# Fitting a minibinder to a Phd/YefM family antitoxin

A site that mixes hydrophobic side chains, exposed backbone and charged groups poses a chemical problem: a binder must cover the nonpolar surface without leaving buried polar atoms unpaired. Here, a 94-residue minibinder faced such a site on a Phd/YefM family antitoxin, from a type II toxin-antitoxin system of a Gammaproteobacteria bacterium.

Target sequence: MSANGCCLYRAEMGYSRRELLRELPSAVSPYETSLQDDGVVAISCNGRLARLVISNDRNRRIGSLSLPVIDVTIDFENFTERQYAEFVERFRTRLHRGGG

Starting binder: HVIVFSFEQWGVGMSLREQFELLHLVMRELLKFFRRHPEDPDVALADQVFNRAASAERRVVRRLARRGEHGYARRHRRLYRAGMAALDAIAAAQ

Here is the predicted structure of the unmutated complex.
């Protein structure tokens, strides 16, 4: 059985790109974040690496509201299954509430 | 009519009362959406935005209370509870 050690996480989020970049460091703490020249965000801790890619902003009509929406894709390197699940749960929970 | 809203630069040049009313409006419109379109795939996105707006509104309510304006907390709690009840009902139906 081939296991490459990478997992993928994809989510559609009610953020603009700028908002997400602003909130991301606190959302993934204690991992360190670094915005790369190619626009990928490197999220790292102790040899674990998550690479986060953010789409361009879109607007979504929800009822009477027009809200910003982005797609987020994260690939994971050197995470165990437990570490991946923990990261994703914290990411989802912290960003669902707006970090505020 | 369409209400354009973003957390990116909301609140700039707005009083605390104005900030509360805008966030409250956003939350009310999302509550209407939960009730009218519970099976819409956008409920997940709307849920995210509702909770972020609610968090922001709580902060504004605390600031208003520090200034002696205490009636906003009740309005916040009633709308928040209604929104969460609607979301819980959607989750239970799945």
């Amino acid at each position: 059985m081939s296991a490459n050690g990478c997992c993928l996480y994809r989510a559609e989020m009610g953020y603009s790109r700028r908002e997400l970049l602003r909130e991301l460091p606190s959302a993934v703490s204690p991992y360190e974040t670094s915005l790369q020249d190619d626009g990928v965000v490197a999220i790292s801790c102790n040899g674990r690496l998550a690479r986060l890619v953010i789409s361009n902003d879109r607007n979504r009509r929800i009822g009477s509201l027009s809200l910003p929406v982005i797609d987020v894709t994260i690939d994971f390197e050197n995470f165990t299954e437990r570490q991946y699940a923990e990261f994703v749960e914290r990411f989802r929970t912290r960003l669902h509430r707006g970090g505020g | 009519h369409v209400i354009v809203f973003s957390f990116e630069q909301w609140g700039v040049g707005m009083s605390l009362r104005e900030q509360f009313e805008l966030l409250h409006l956003v939350m009310r419109e999302l509550l209407k959406f939960f009730r009218r379109h519970p099976e819409d795939p956008d409920v997940a996105l709307a849920d995210q935005v509702f909770n972020r707006a609610a968090s922001a509104e709580r902060r504004v309510v605390r600031r208003l209370a520090r200034r002696g304006e205490h009636g906003y907390a009740r309005r916040h709690r009633r709308l928040y509870r209604a929104g969460m009840a609607a979301l819980d009902a959607i989750a239970a139906a799945q």

All structures and outcomes were computed predictions, not laboratory measurements.

Initially, the binder's N-terminal loop paired with the backbone of target S64 and S66, and its first helix covered target I62 and L65. Its second helix ran from target R60 past G14 to H96 and R97. All substitutions were made in the binder, each variant starting from the running best.

## Variant 1

With D to E at position 42 and R to Q at position 59, the interface was predicted to bind worse than the starting design. Binder E42 kept the salt bridge to target R60 and remained near the like charge of target E12, while position 59 still grazed target G100. Binder V26 lost contact with target L65, but the local contacts offered no clear explanation.

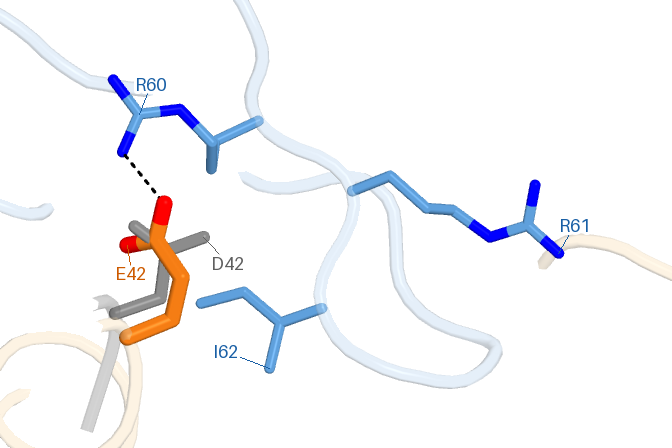
D to E at position 42 near target R60, R61 and I62, with the old side chain gray, the new one orange and target residues blue. The close-ups each come from a single predicted structure, whose polar contacts are dashed; the text goes by what most predictions agree on, which may be fewer bonds.

## Variant 2

The complex bearing H to R at position 1 and L to Y at position 45 was predicted to be looser than the running best. Position 1 remained peripheral. Binder Y45 hydrogen-bonded to the backbone of target P68 but gave up leucine's packing against target M13, R60 and V69, suggesting that the ring fitted poorly.

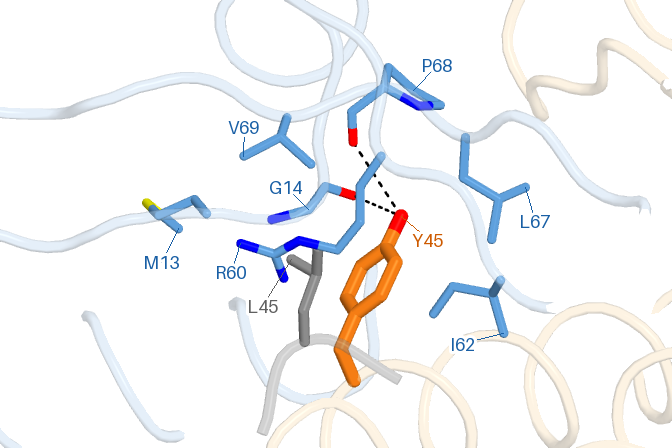
L to Y at position 45, among target M13, R60, I62, P68 and V69.

## Variant 3

Predicted binding was essentially unchanged by E to M at position 8 and Q to A at position 48. Methionine traded the salt bridge with target R18 for packing alone, and alanine lost hydrogen bonds to the backbone of target E12 and G14. Neither polar side chain appeared indispensable, but ties were not carried forward.

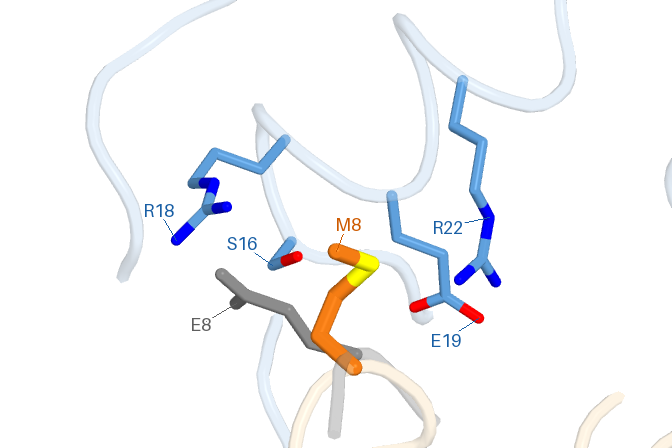
E to M at position 8, beside target S16, R18, E19 and R22.

## Variant 4

With L to Q at position 30 and F to H at position 33, the modelled binder held the target less firmly. Binder Q30 largely withdrew from target L65, although H33 still met target I62. Added polarity probably suited this hydrophobic patch poorly.

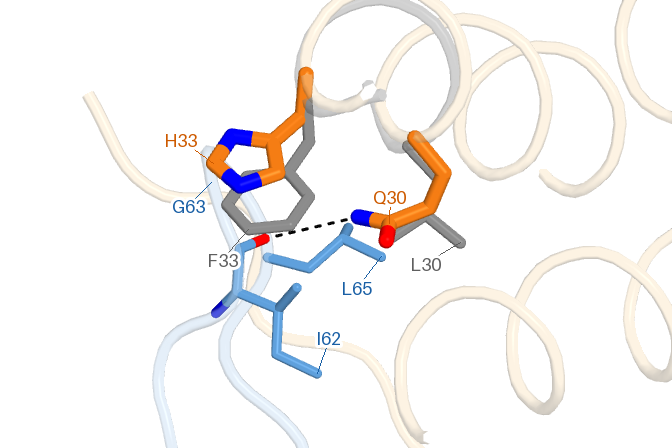
L to Q at position 30 and F to H at position 33, near target I62 and L65.

## Variant 5

For I to G at position 3 and Q to W at position 9, the computed interface bound worse. Glycine preserved the backbone pairing but had no side chain to cover target L65, and tryptophan found no lasting partner. Lost packing and a more flexible loop were plausible causes.

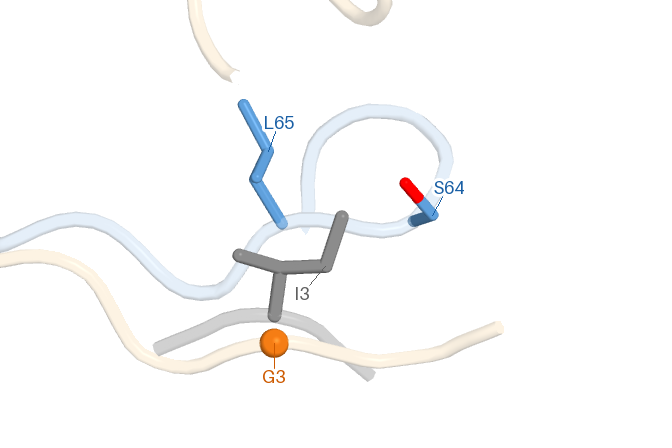
I to G at position 3, beside target S64 and L65.

## Variant 6

The complex bearing Q to L at position 48 and S to N at position 55 was predicted to be much looser. Binder N55 kept the hydrogen bond to the backbone of target R97, whereas L48 could not bond to target E12 or G14. Since alanine had been tolerated at position 48, leucine's nonpolar bulk may have mattered more than the missing bonds.

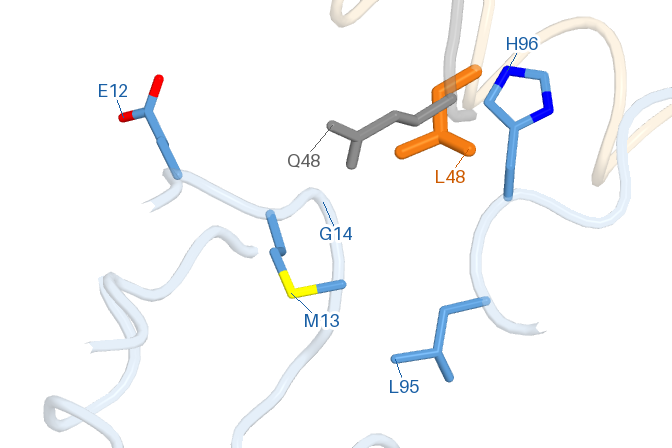
Q to L at position 48, near target E12, G14 and H96.

## Variant 7

Predicted binding was severely impaired with A to Y at position 46 and R to N at position 52. Tyrosine gained packing against target R60 and L67, but asparagine lost the salt bridge to target E19 and the hydrogen bond to the backbone of target G14. Crowding by the ring, the lost polar contacts, or both could have been responsible.

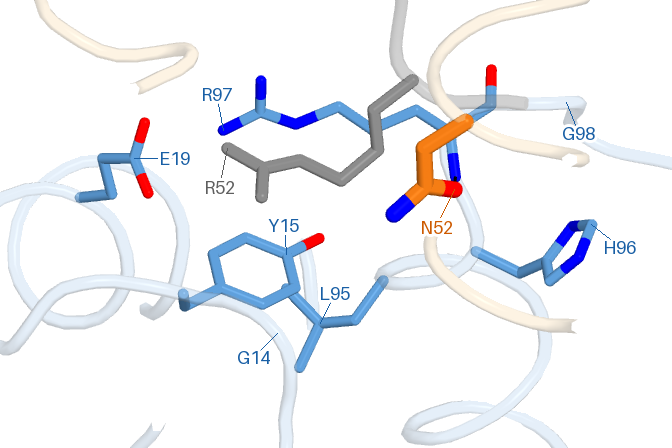
R to N at position 52, among target G14, E19, H96 and R97.

## Variant 8

With I to L at position 3 and F to N at position 33, the modelled binder held the target about as firmly. Leucine preserved the backbone pairing and covered target L65, while asparagine still met target I62. This tolerance of polarity at position 33 pointed to position 30 as the likelier problem in variant 4.

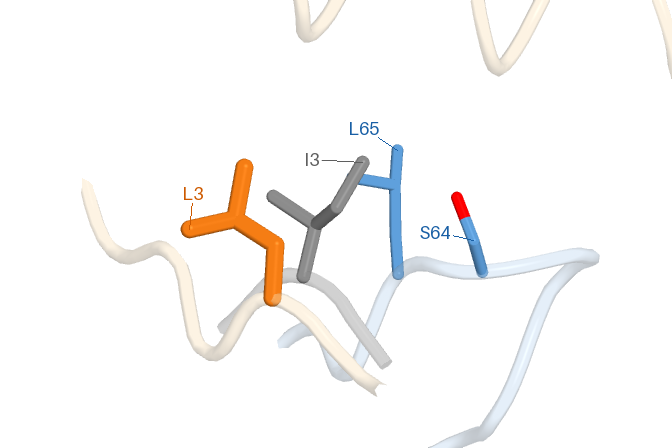
I to L at position 3, beside target S64 and L65.

## Variant 9

For Q to L at position 48 and R to Y at position 52, the interface was predicted to bind far worse. The binder could not be placed reliably, so its contacts could not be interpreted. Leucine at position 48 had again accompanied a large decline, though never on its own.

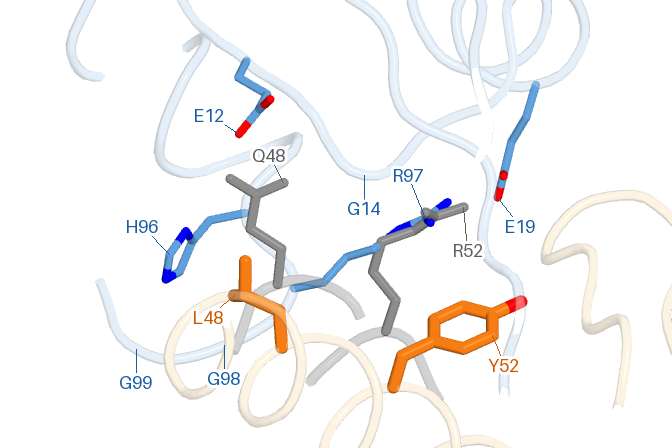
R to Y at position 52 and Q to L at position 48, with target G14, E19 and H96.

## Variant 10

The complex bearing E to D at position 8 and S to V at position 55 was predicted to be about as tight as the running best. Aspartate formed salt bridges with target R18 and R22, perhaps offsetting its lost hydrogen bonds. Valine gave up the bond to the backbone of target R97 at no evident net cost.

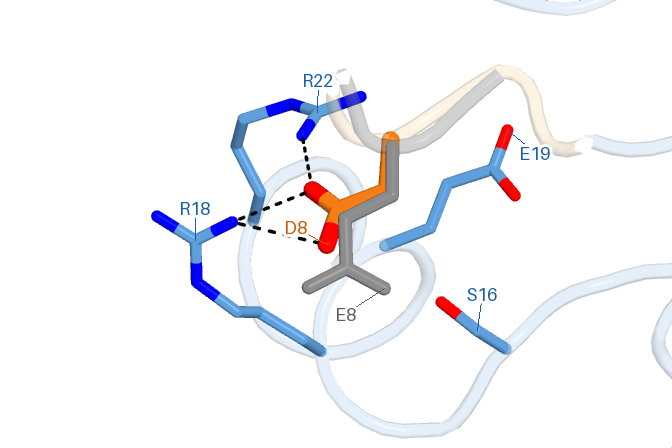
E to D at position 8, beside target S16, R18, E19 and R22.

## Variant 11

With L to Y at position 45 and D to E at position 47, predicted binding was impaired. Tyrosine hydrogen-bonded to the backbone of target L67 and P68 but again left target M13, while glutamate lost the bond to target H96. The repeated decline suggested that tyrosine was too bulky here, despite its added hydrogen bonds.

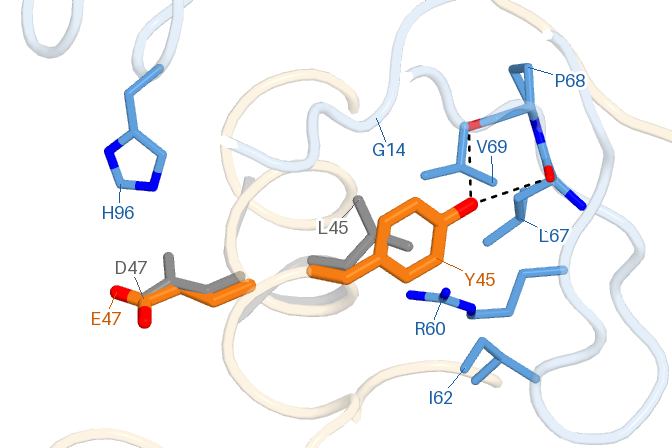
L to Y at position 45 and D to E at position 47, near target L67, P68 and H96.

## Variant 12

With V to L at position 26 and E to L at position 29, the modelled binder held the target about as firmly. Both leucines rested against target L65. The hydrogen bond from binder E29 to target S64 disappeared, and was apparently dispensable or compensated by packing.

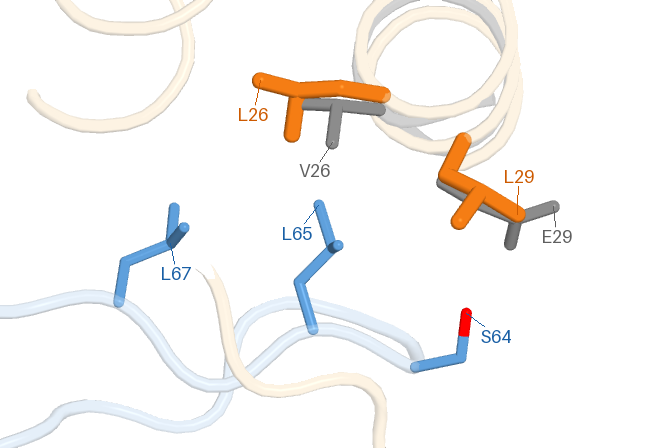
E to L at position 29 and V to L at position 26, near target S64, L65 and L67.

## Variant 13

For F to V at position 33 and N to H at position 51, the interface was predicted to bind better, and this variant became the running best. Valine maintained contact with target I62 using a smaller hydrophobic group, while histidine only brushed target H96 and R97. Elsewhere, the backbone of binder F7 gained a hydrogen bond to target R22, but other contacts vanished. The contacts did not clearly explain the gain.

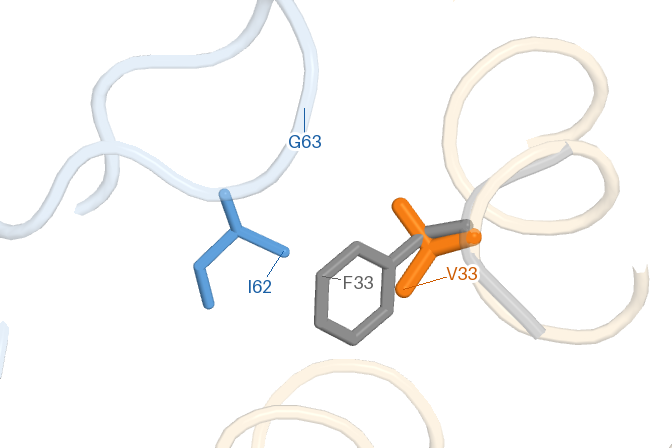
F to V at position 33, beside target I62 and G63.

## Variant 14

The complex bearing L to I at position 45 and V to Y at position 49 was predicted to be tighter still, and both substitutions were carried forward. Isoleucine kept leucine's packing and added target G14. Binder V49 had touched only target L67, whereas Y49 also lay against target G14 and hydrogen-bonded to the backbone of target G14 and P68. Tyrosine plausibly suited this spot by covering nonpolar surface while satisfying backbone groups, although its contribution was not isolated.

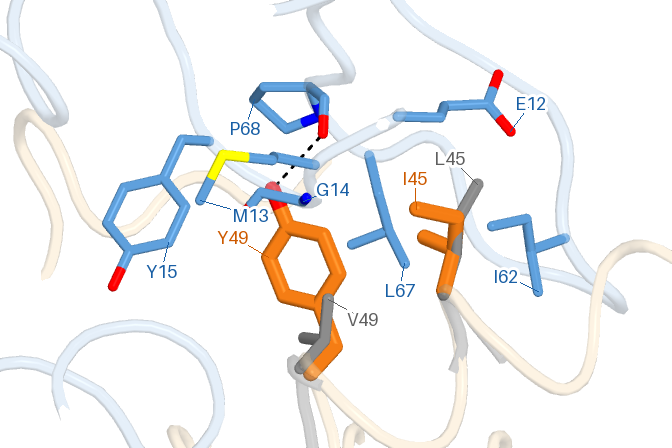
L to I at position 45 and V to Y at position 49, among target G14, I62, L67 and P68.

## Variant 15

With H to N at position 1 and M to R at position 14, predicted binding was essentially unchanged from the new running best. Binder position 1 still only skimmed target R61 and S64, and neither residue at binder position 14 engaged the target persistently.

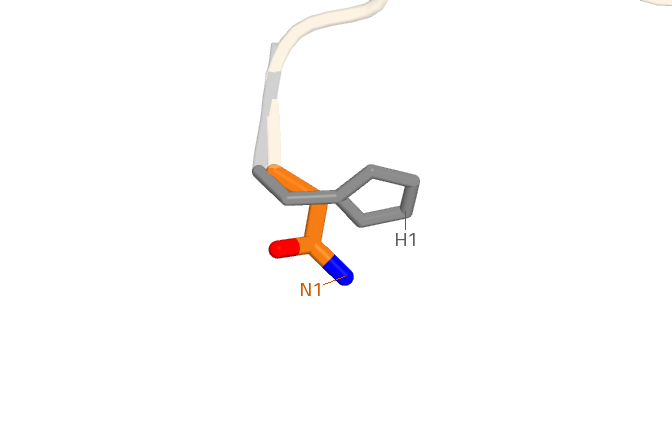
H to N at position 1, with no target residue close enough to draw.

## Variant 16

With V to F at position 2 and I to K at position 45, the binder was predicted to hold the target far less firmly, and no dependable arrangement emerged. Binder V2 had lain against target R61 and S66, and I45 against target M13, I62 and V69. Burying a charge among those hydrophobic residues was a likely penalty, though phenylalanine may have contributed.

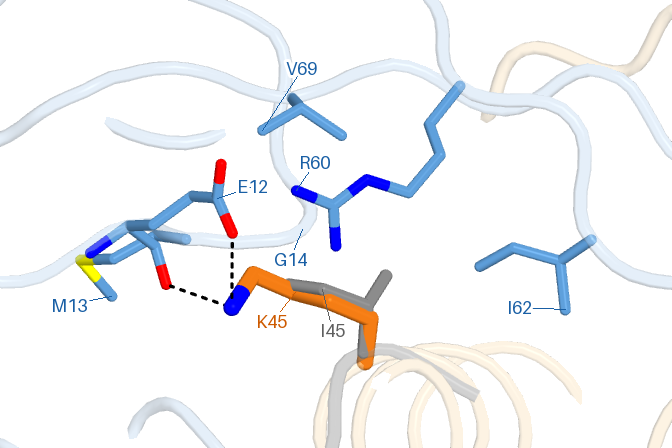
I to K at position 45, with target M13, R60, I62 and V69.

## Variant 17

For H to N at position 1 and L to D at position 16, the computed interface bound much as before. Position 1 stayed marginal and binder position 16 had no stable target contact. A new hydrogen bond between binder H51 and target H96 brought no evident benefit.

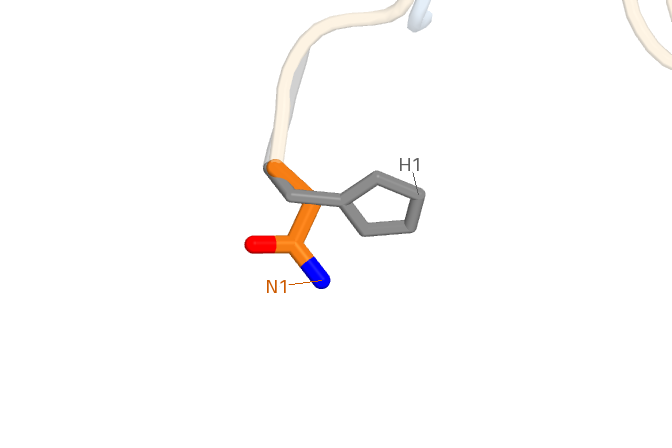
H to N at position 1, with no target residue within drawing range.

## Variant 18

The complex bearing F to M at position 7 and R to G at position 52 was predicted to be about as tight as the running best. Glycine surrendered arginine's bonds to target G14 and E19, while methionine reached target R97 and binder Y49 gained packing against target P68. Arginine was thus replaceable in this setting, so its loss alone might not explain variants 7 and 9.

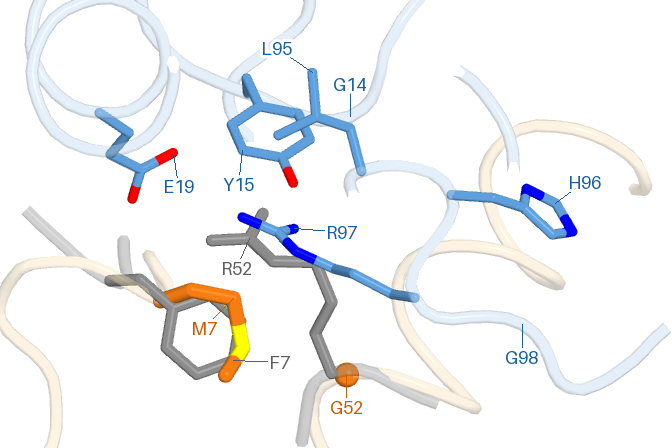
R to G at position 52 and F to M at position 7, near target G14, E19 and R97.

## Variant 19

With H to D at position 1 and E to D at position 8, predicted binding was about the same. Position 1 remained at the fringe. Binder D8 shifted the salt bridge from target R18 to R22 and bonded to the backbone of target E19, but approached that residue's negative charge. These effects may have cancelled.

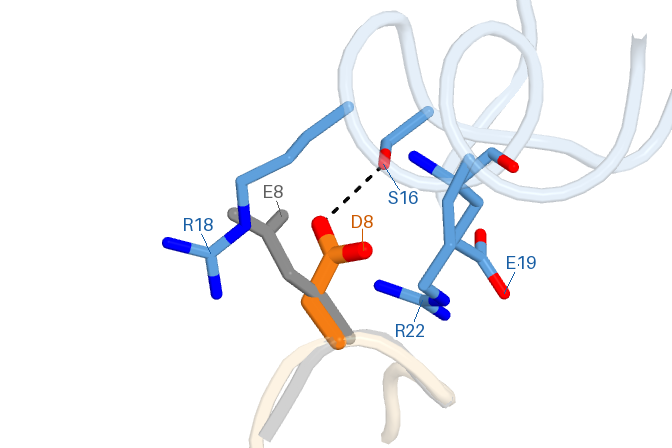
E to D at position 8, among target S16, R18, E19 and R22.

## What the predictions favored

Variant 14 was the best design overall, with better predicted binding than the start. It carried F to V at position 33, L to I at position 45, V to Y at position 49 and N to H at position 51.

Final binder: HVIVFSFEQWGVGMSLREQFELLHLVMRELLKVFRRHPEDPDVAIADQYFHRAASAERRVVRRLARRGEHGYARRHRRLYRAGMAALDAIAAAQ

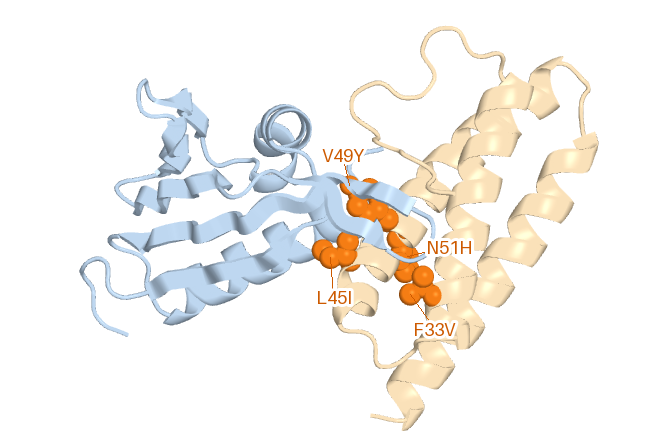
The final complex, with the target pale blue, the binder pale orange and side chains that differ from the start as orange spheres.

Because substitutions came in pairs, preferences at single positions remained inferences. The predictions favored a binder that paired its backbone at positions 3 and 5 with target S64 and S66, and covered target L65 with aliphatic side chains at positions 3, 26 and 30. Valine sufficed at position 33, against target I62. On the second helix, the favored combination was aspartate at 42 facing target R60, a branched aliphatic residue at 45, tyrosine at 49 reaching the target backbone, and histidine at 51 beside target H96.

Binder E8, Q48 and R52 supplied polar contacts, yet each could be replaced in some setting without a net predicted loss. The predictions disfavored variants with glycine at position 3, glutamine at 30, tyrosine or lysine at 45, leucine at 48, or tyrosine at 46 combined with asparagine at 52.